Q: How does a binder grip a patch rich in alanine, valine, proline and glycine, with exposed backbone and charged side chains around it? That is the problem posed by this site on a bacterial Rieske domain-containing protein.

The target is: MSAFVKAARVAELAPGTMKQVAIGPRRVLLANVGGQFFAVDDTCTHEDASLSRGVLRGEWVKCPLHGSRFNVRTGEVVEDPASETLATYPVRIEGDEVWIGTPS

The starting nanobody is: EVQLVESGGGVVQPGGSLRLSCAASGFTSNNYYAYWYRQAAGIERELIASIINKGSTYYVDSVKGRFTISRDNSENTMYLQMNSLRAEDTGLYYCAKFDLSLAGKSDDPNANLYWGQGTLVTVSS

A model of the two together, with the target as the first chain:
């Protein structure tokens, strides 16, 4: 069971963009990919870099430090040096609000 | 073919006002989000205002209270009213539209985002 919290307004995040949001102690990357919203851990699993400060292309985010790439839909590593997946978070859209759940 | 055309840019003194228009052709959906971006020299294009569903808007802090985004679906046109202009508002202004009817239907997630060519706004000090 996940606890959902408001993380952003839909209008804040145009397609093809991402931002970091705080969900309690967690730093979460929220991405708008073609009108669909995805949420993953914002911290690169290779070294502690903020993925939201990198580049979003389609479903892929590239870490700004050493260039690891992750799929924001699944959290999967798609380009080394990272080897561990990102945690993903459920996203709900309610009216003009983006809500993110934390895994329980 | 979808085309967005901005108009209304020009030279204006600080404190002045401009109204930018973005007319769409070939765009038949009334189910869309609308955006204004600007690009000052030497920096990346930035989102400054958006409107989704009638009445839900967003503005970056640097323009909030001075700029108003609106749309008129019957004319397939969106607008940016810019008041109390400052020198730092100088730049190329782009409109963009995202067609919600096509969301999730393309291999390219950016295929449903349409851009205009830009209109130049110069606030001379």
């Amino acid at each position: 069971m996940s606890a959902f919290v408001k993380a952003a307004r839909v209008a804040e995040l145009a397609p093809g963009t991402m931002k970091q949001v705080a969900i309690g102690p967690r730093r979460v990357l929220l991405a708008n990919v073609g009108g669909q919203f995805f949420a993953v851990d914002d911290t690169c699993t290779h070294e502690d870099a903020s993925l939201s400060r990198g580049v979003l292309r389609g479903e892929w985010v590239k870490c700004p430090l050493h260039g690891s790439r992750f799929n924001v839909r699944t959290g999967e590593v798609v380009e080394d040096p990272a080897s561990e997946t990102l945690a993903t978070y459920p996203v709900r859209i309610e009216g003009d609000e983006v809500w993110i759940g934390t895994p329980s | 073919e979808v085309q967005l055309v901005e108009s209304g840019g020009g030279v204006v003194q600080p404190g002045g006002s401009l109204r930018l228009s973005c007319a769409a052709s070939g765009f038949t959906s009334n189910n869309y989000y609308a955006y204004w971006y600007r690009q000052a020299a030497g920096i990346e294009r930035e989102l400054i205002a958006s409107i989704i569903n009638k009445g839900s808007t967003y503005y970056v802090d640097s323009v909030k209270g001075r700029f108003t985004i609106s749309r008129d679906n019957s004319e397939n046109t969106m607008y940016l009213q810019m008041n109390s202009l400052r020198a730092e508002d100088t730049g190329l202004y782009y409109c963009a539209k995202f067609d919600l009817s096509l969301a999730g239907k393309s291999d390219d997630p950016n295929a449903n985002l349409y851009w205009g060519q830009g209109t130049l706004v110069t606030v001379s000090s």

A: It has to fit against small nonpolar groups while finding partners for the polar ones. Every structure and binding outcome here is computed rather than measured. Numbering runs sequentially along each chain, not by an antibody scheme.

At the start, CDR1's Y33 and Y35 cover target V10, A14 and P15. CDR2 meets target R9 through E12 and D96, and CDR3's F98 lies on target P15, G34 and G35.

Q: Would the first step, L100→V/A103→V in CDR3, hurt the binder's grip?

A: No, it is predicted to improve it, and this becomes the current lead. A103 only grazes target G34, whereas V103 rests against target G35 and Q36. Position 100 has no lasting contact either way. Elsewhere, the hydrogen bond to target D96 passes from binder S56 to N53, and binder P109 leaves target G58. The added packing plausibly helps, though neither mutation is isolated.

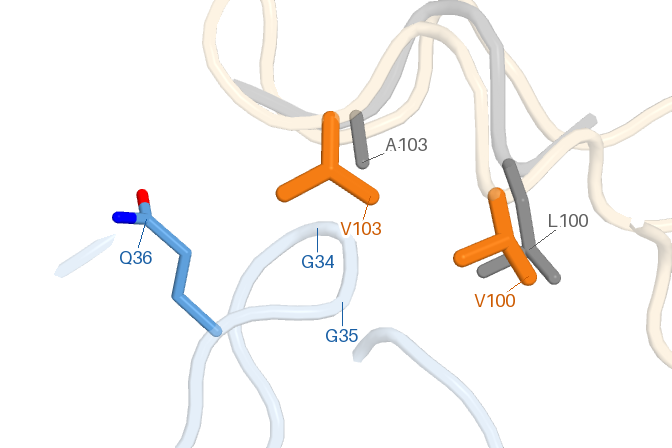
Binder mutations L100→V/A103→V are shown near target G34, G35 and Q36, with old side chains gray, new ones orange and target residues blue. Here and below, any dashes link polar atoms that lie close in one sampled model; the text counts only contacts that most of the models share.

Q: True or false: Y33→K/Y35→N in CDR1 would cost some binding.

A: True, the predicted loss is large. The tyrosines cover target V10, A14 and P15, and without them the binder cannot be placed reliably. Charged and polar replacements probably suit that nonpolar surface poorly.

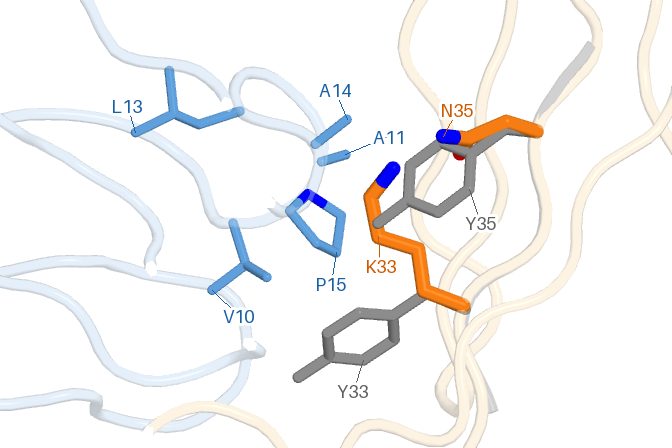
The Y33→K/Y35→N variant is laid onto the earlier pose, beside target V10, A14 and P15.

Q: Does T57→A in CDR2 tighten or loosen the modelled complex?

A: It loosens it. Both residues hydrogen-bond to target R9 through their backbone, so that contact doesn't explain it. The effect may be indirect: binder N53 and S56 lose contacts with target D96, and binder V103 loses target Q36.

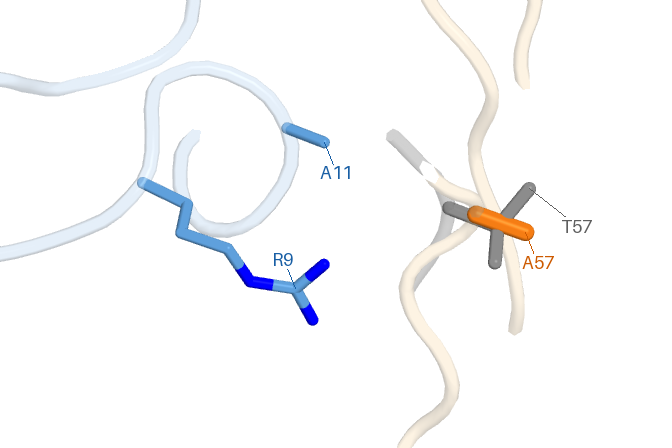
T57→A is shown with target R9 and A11.

Q: Imagine the current lead with T57→Y/F98→N. How would its affinity compare?

A: Its predicted affinity is far lower. In the lead, T57 bonds to target R9 and F98 covers target P15, G34 and G35, but the variant has no dependable pose. Losing nonpolar cover could be responsible, as could the added bulk at 57.

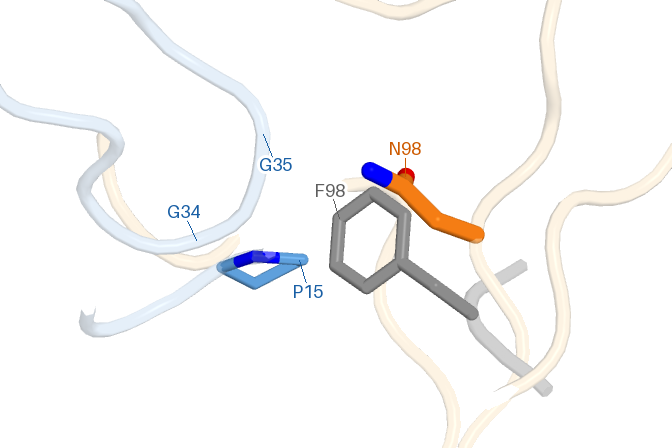
F98→N is shown with target P15, G34 and G35.

Q: Would N53→S/K54→S in CDR2 weaken the grip?

A: No, predicted binding holds steady, and the lead stays as it is. Position 53 gives up its hydrogen bond to target D96, while S54 makes one that K54 lacks, and binder S56 adds another. The carboxylate seems to accept different donors from this loop.

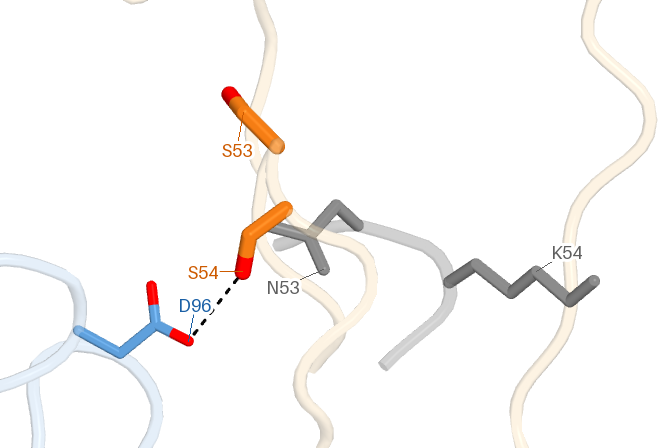
N53→S/K54→S is shown near target D96, with the old binder laid onto the new pose.

Q: True or false: F98→Y/N110→H in CDR3 would sacrifice binding.

A: True, much of the predicted binding is lost. F98 lies on target P15, G34 and G35, while N110 has no regular partner. The variant's placement is too uncertain for contacts to explain the loss.

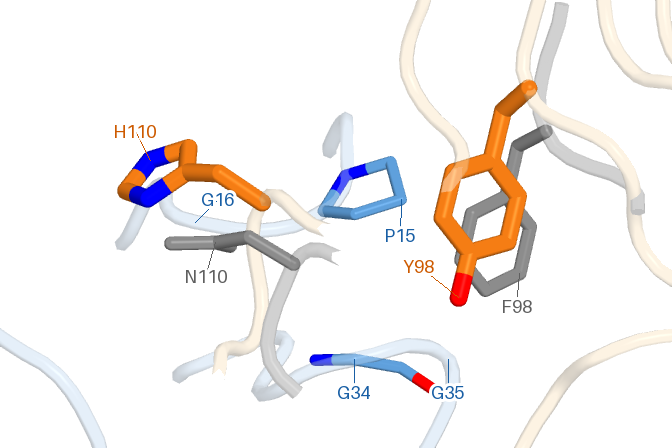
F98→Y/N110→H is shown with target P15, G16, G34 and G35.

Q: In the model, does K54→S/T57→D tighten or loosen the complex?

A: It tightens it, and both mutations join the current lead. S54 takes over from binder N53 in bonding to target D96, where K54 has no stable contact. D57 keeps the backbone bond to target R9. A more negative loop may suit that arginine, but no salt bridge appears, and the credit belongs to the pair.

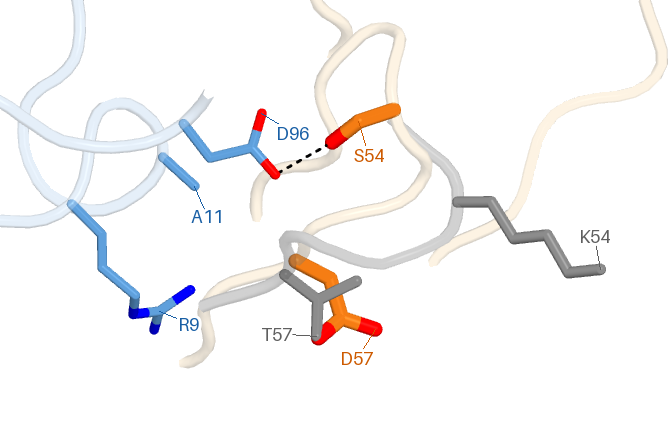
K54→S/T57→D is shown with target R9, A11 and D96.

Q: Suppose the only difference from this lead is F98→Y. How does affinity compare?

A: It is predicted to be lower. Tyrosine keeps the packing on target P15, G34 and G35 and even adds a hydrogen bond to the G34 backbone. That bond may not repay the cost of stripping water from the hydroxyl and making room for it.

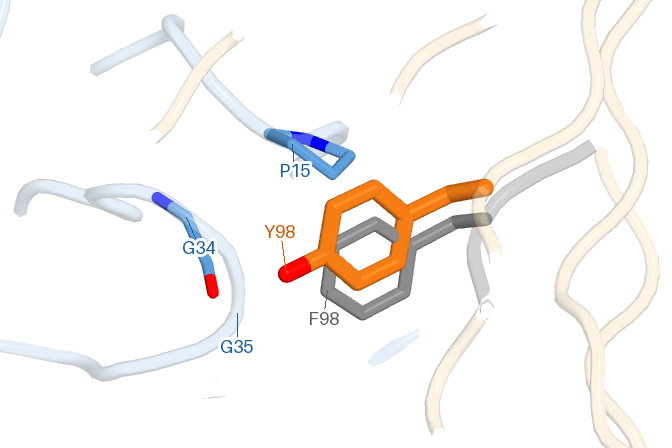
F98→Y is shown against target P15, G34 and G35.

Q: Would Y33→M hurt the grip?

A: Yes, it is expected to weaken binding. Methionine still touches target V10, but binder S56 loses its hydrogen bond to target R9. A flexible chain may support this region less well than a rigid ring.

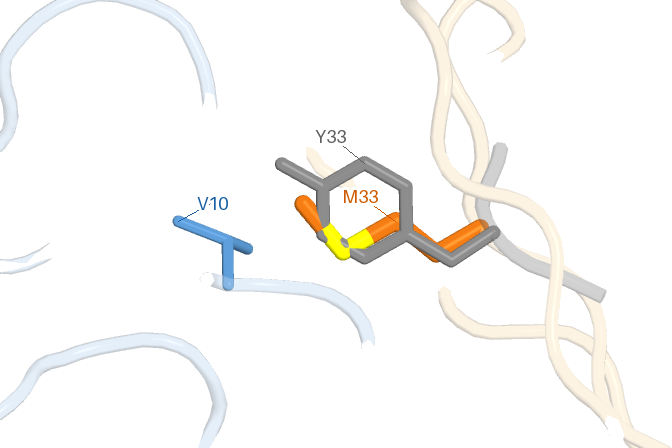
Y33→M is shown beside target V10.

Q: True or false: S50→P in CDR2 would cost binding.

A: True, and heavily so in the prediction. S50 hydrogen-bonds to the backbone of target A11; proline has no donor and keeps no contact. The binder shifts, with I52 leaving target V10 and D96, and S54 losing target D96. New contacts from binder Y33, Y37 and V100 evidently don't compensate.

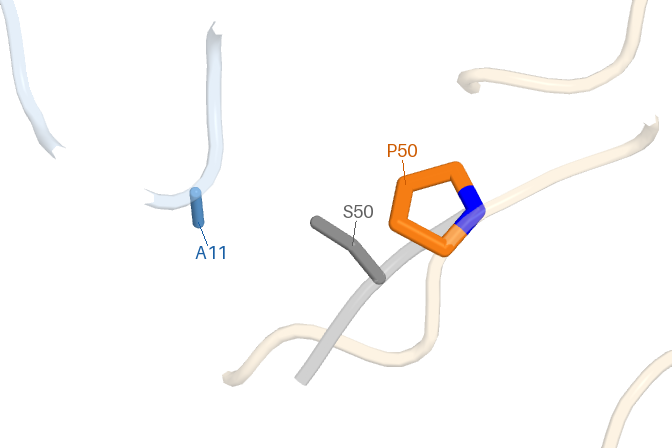
S50→P is shown beside target A11.

Q: Does F98→V make the computed complex tighter or looser?

A: Tighter, and it becomes the current lead. Of the ring's three partners, valine keeps only target G35, and binder S56 stops resting on target D96. However, the binder's framework now engages: Y37 hydrogen-bonds to the backbone of target P15, E44 forms a salt bridge with target R57, and L47 meets target A14. The smaller side chain probably lets the framework settle closer.

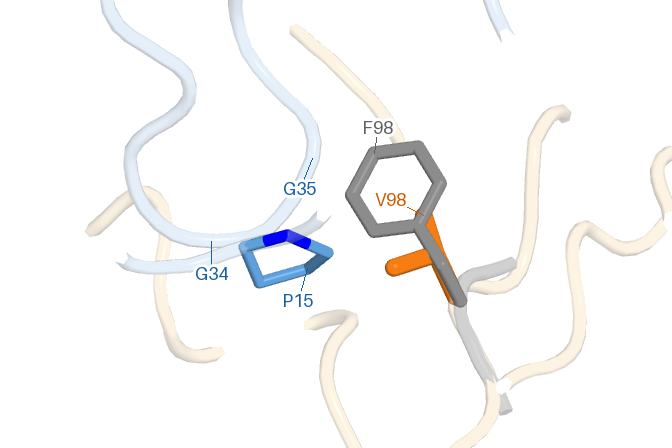
F98→V is shown with target P15, G34 and G35, with the old binder laid onto the new pose.

Q: Picture this lead with D57→T/V103→A, restoring two starting residues. What happens to affinity?

A: Computed affinity falls. A103 loses valine's hold on target G35 and Q36. T57 keeps the backbone bond to target R9, but binder S56 switches from that arginine to target D96. At least one of the replaced residues seems to matter, though this step cannot say which.

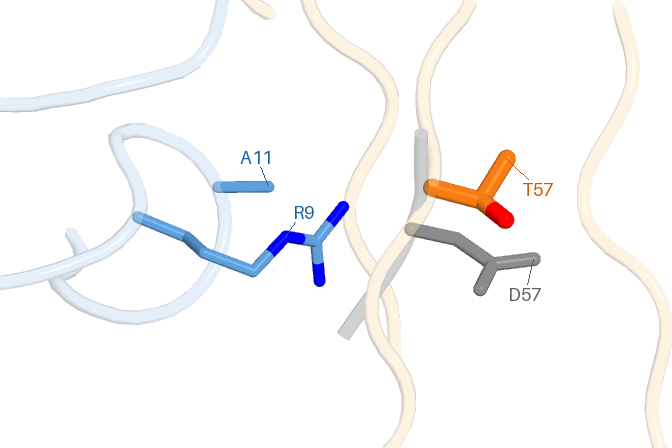
D57→T is shown with target R9 and A11.

Q: Would S54→R/V98→Y harm binding?

A: Yes, the prediction is far weaker. The lead's S54 bonds to target D96 and its V98 touches target G35, while the variant finds no convincing pose. Arginine might seem a natural partner for aspartate, but both mutations add bulk that may not fit.

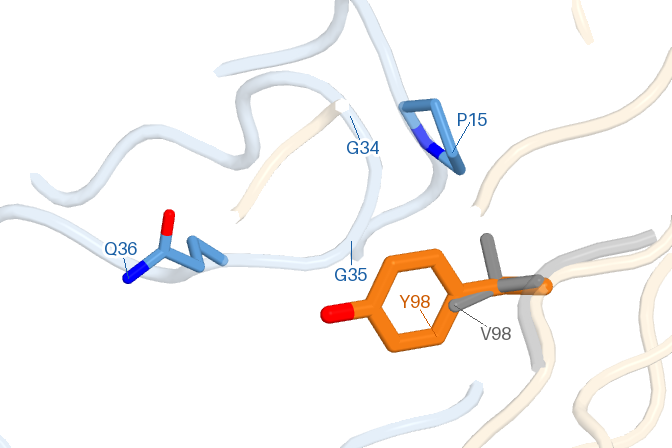
V98→Y is shown near target P15, G34, G35 and Q36, with the variant laid onto the earlier pose.

Q: True or false: P109→K in CDR3 would give up some binding.

A: False; predicted binding is retained, though the mutation isn't carried forward. Proline's contact with target V33 gives way to packing and a salt bridge with target E59, but the lysine also sits near positively charged target R73. Binder L102 and G104 gain backbone bonds to target Q36, while binder V103 trades target G35 and Q36 for F37. The gains and costs appear to cancel.

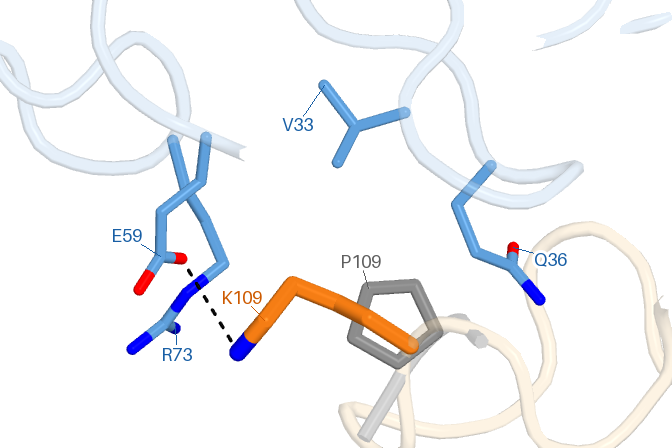
P109→K is shown with target V33, Q36, E59 and R73.

Q: Does Y58→R/P109→K tighten or loosen the modelled complex?

A: It loosens it greatly. In the lead, CDR2's Y58 lies on target A11 and E12, and P109 on target V33; the variant has no trustworthy placement. Since P109→K alone is neutral, suspicion falls on Y58→R, perhaps because arginine cannot replace the ring's packing.

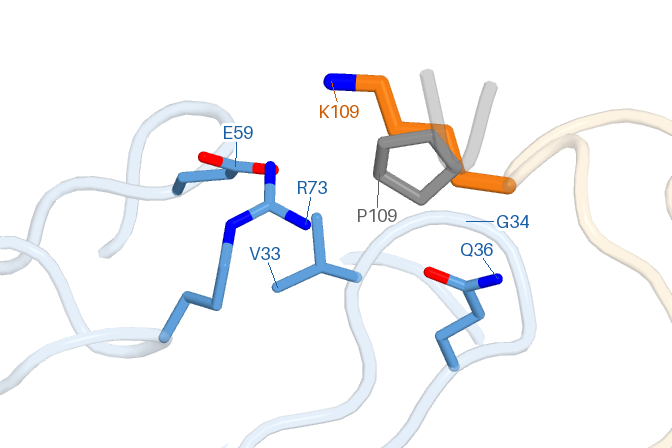
P109→K is shown among target V33, G34, Q36, E59 and R73.

Q: Imagine the current lead with S54→G/V98→Y. How would affinity compare?

A: It is predicted to be far lower. Glycine loses serine's bond to target D96. Y98 trades target G35 for P15 and G34, bonding to the latter's backbone, and the binder shifts. Its L47 gains target E12, but its Y33, Y37 and E44 lose their contacts with target V10, P15 and R57, respectively. That fits a ring at 98 obstructing the framework, although the glycine may contribute.

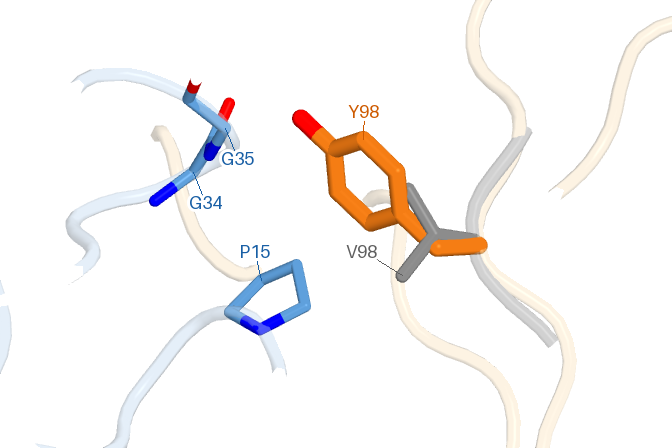
V98→Y is shown with target P15, G34 and G35, with the old binder laid onto the new pose.

Q: Which design comes out best overall?

A: The one carrying K54→S/T57→D/F98→V/L100→V/A103→V, which has a confidently modelled interface and is predicted to bind far better than the start.

Its sequence is: EVQLVESGGGVVQPGGSLRLSCAASGFTSNNYYAYWYRQAAGIERELIASIINSGSDYYVDSVKGRFTISRDNSENTMYLQMNSLRAEDTGLYYCAKVDVSLVGKSDDPNANLYWGQGTLVTVSS

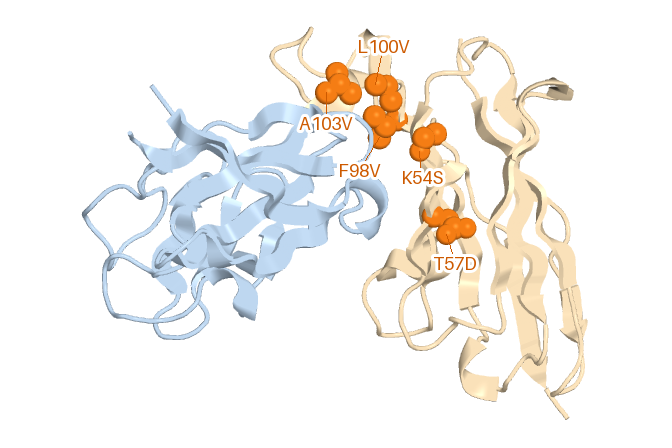
The whole final complex is shown with the target pale blue, the binder pale orange and side chains that differ from the start as orange spheres.

Q: What does this target want from a binder?

A: The predictions favor tyrosines at binder 33, 35 and 58, which together with I52 cover the target's V10 to P15 stretch. They favor small hydrogen-bonding residues in CDR2: S50 for the backbone of target A11, S54 for target D96 and S56 for target R9, alongside D57, whose backbone also meets that arginine.

In CDR3 they favor modest nonpolar side chains: V103 against target G35 and Q36, and V98, which appears to let framework Y37, E44 and L47 reach the target. They disfavor a ring at 98, especially tyrosine, proline at 50, alanine at 57, and replacing the interface tyrosines with flexible or charged residues. An extra hydrogen bond or salt bridge does not by itself ensure better predicted binding; the surrounding fit has to be kept too.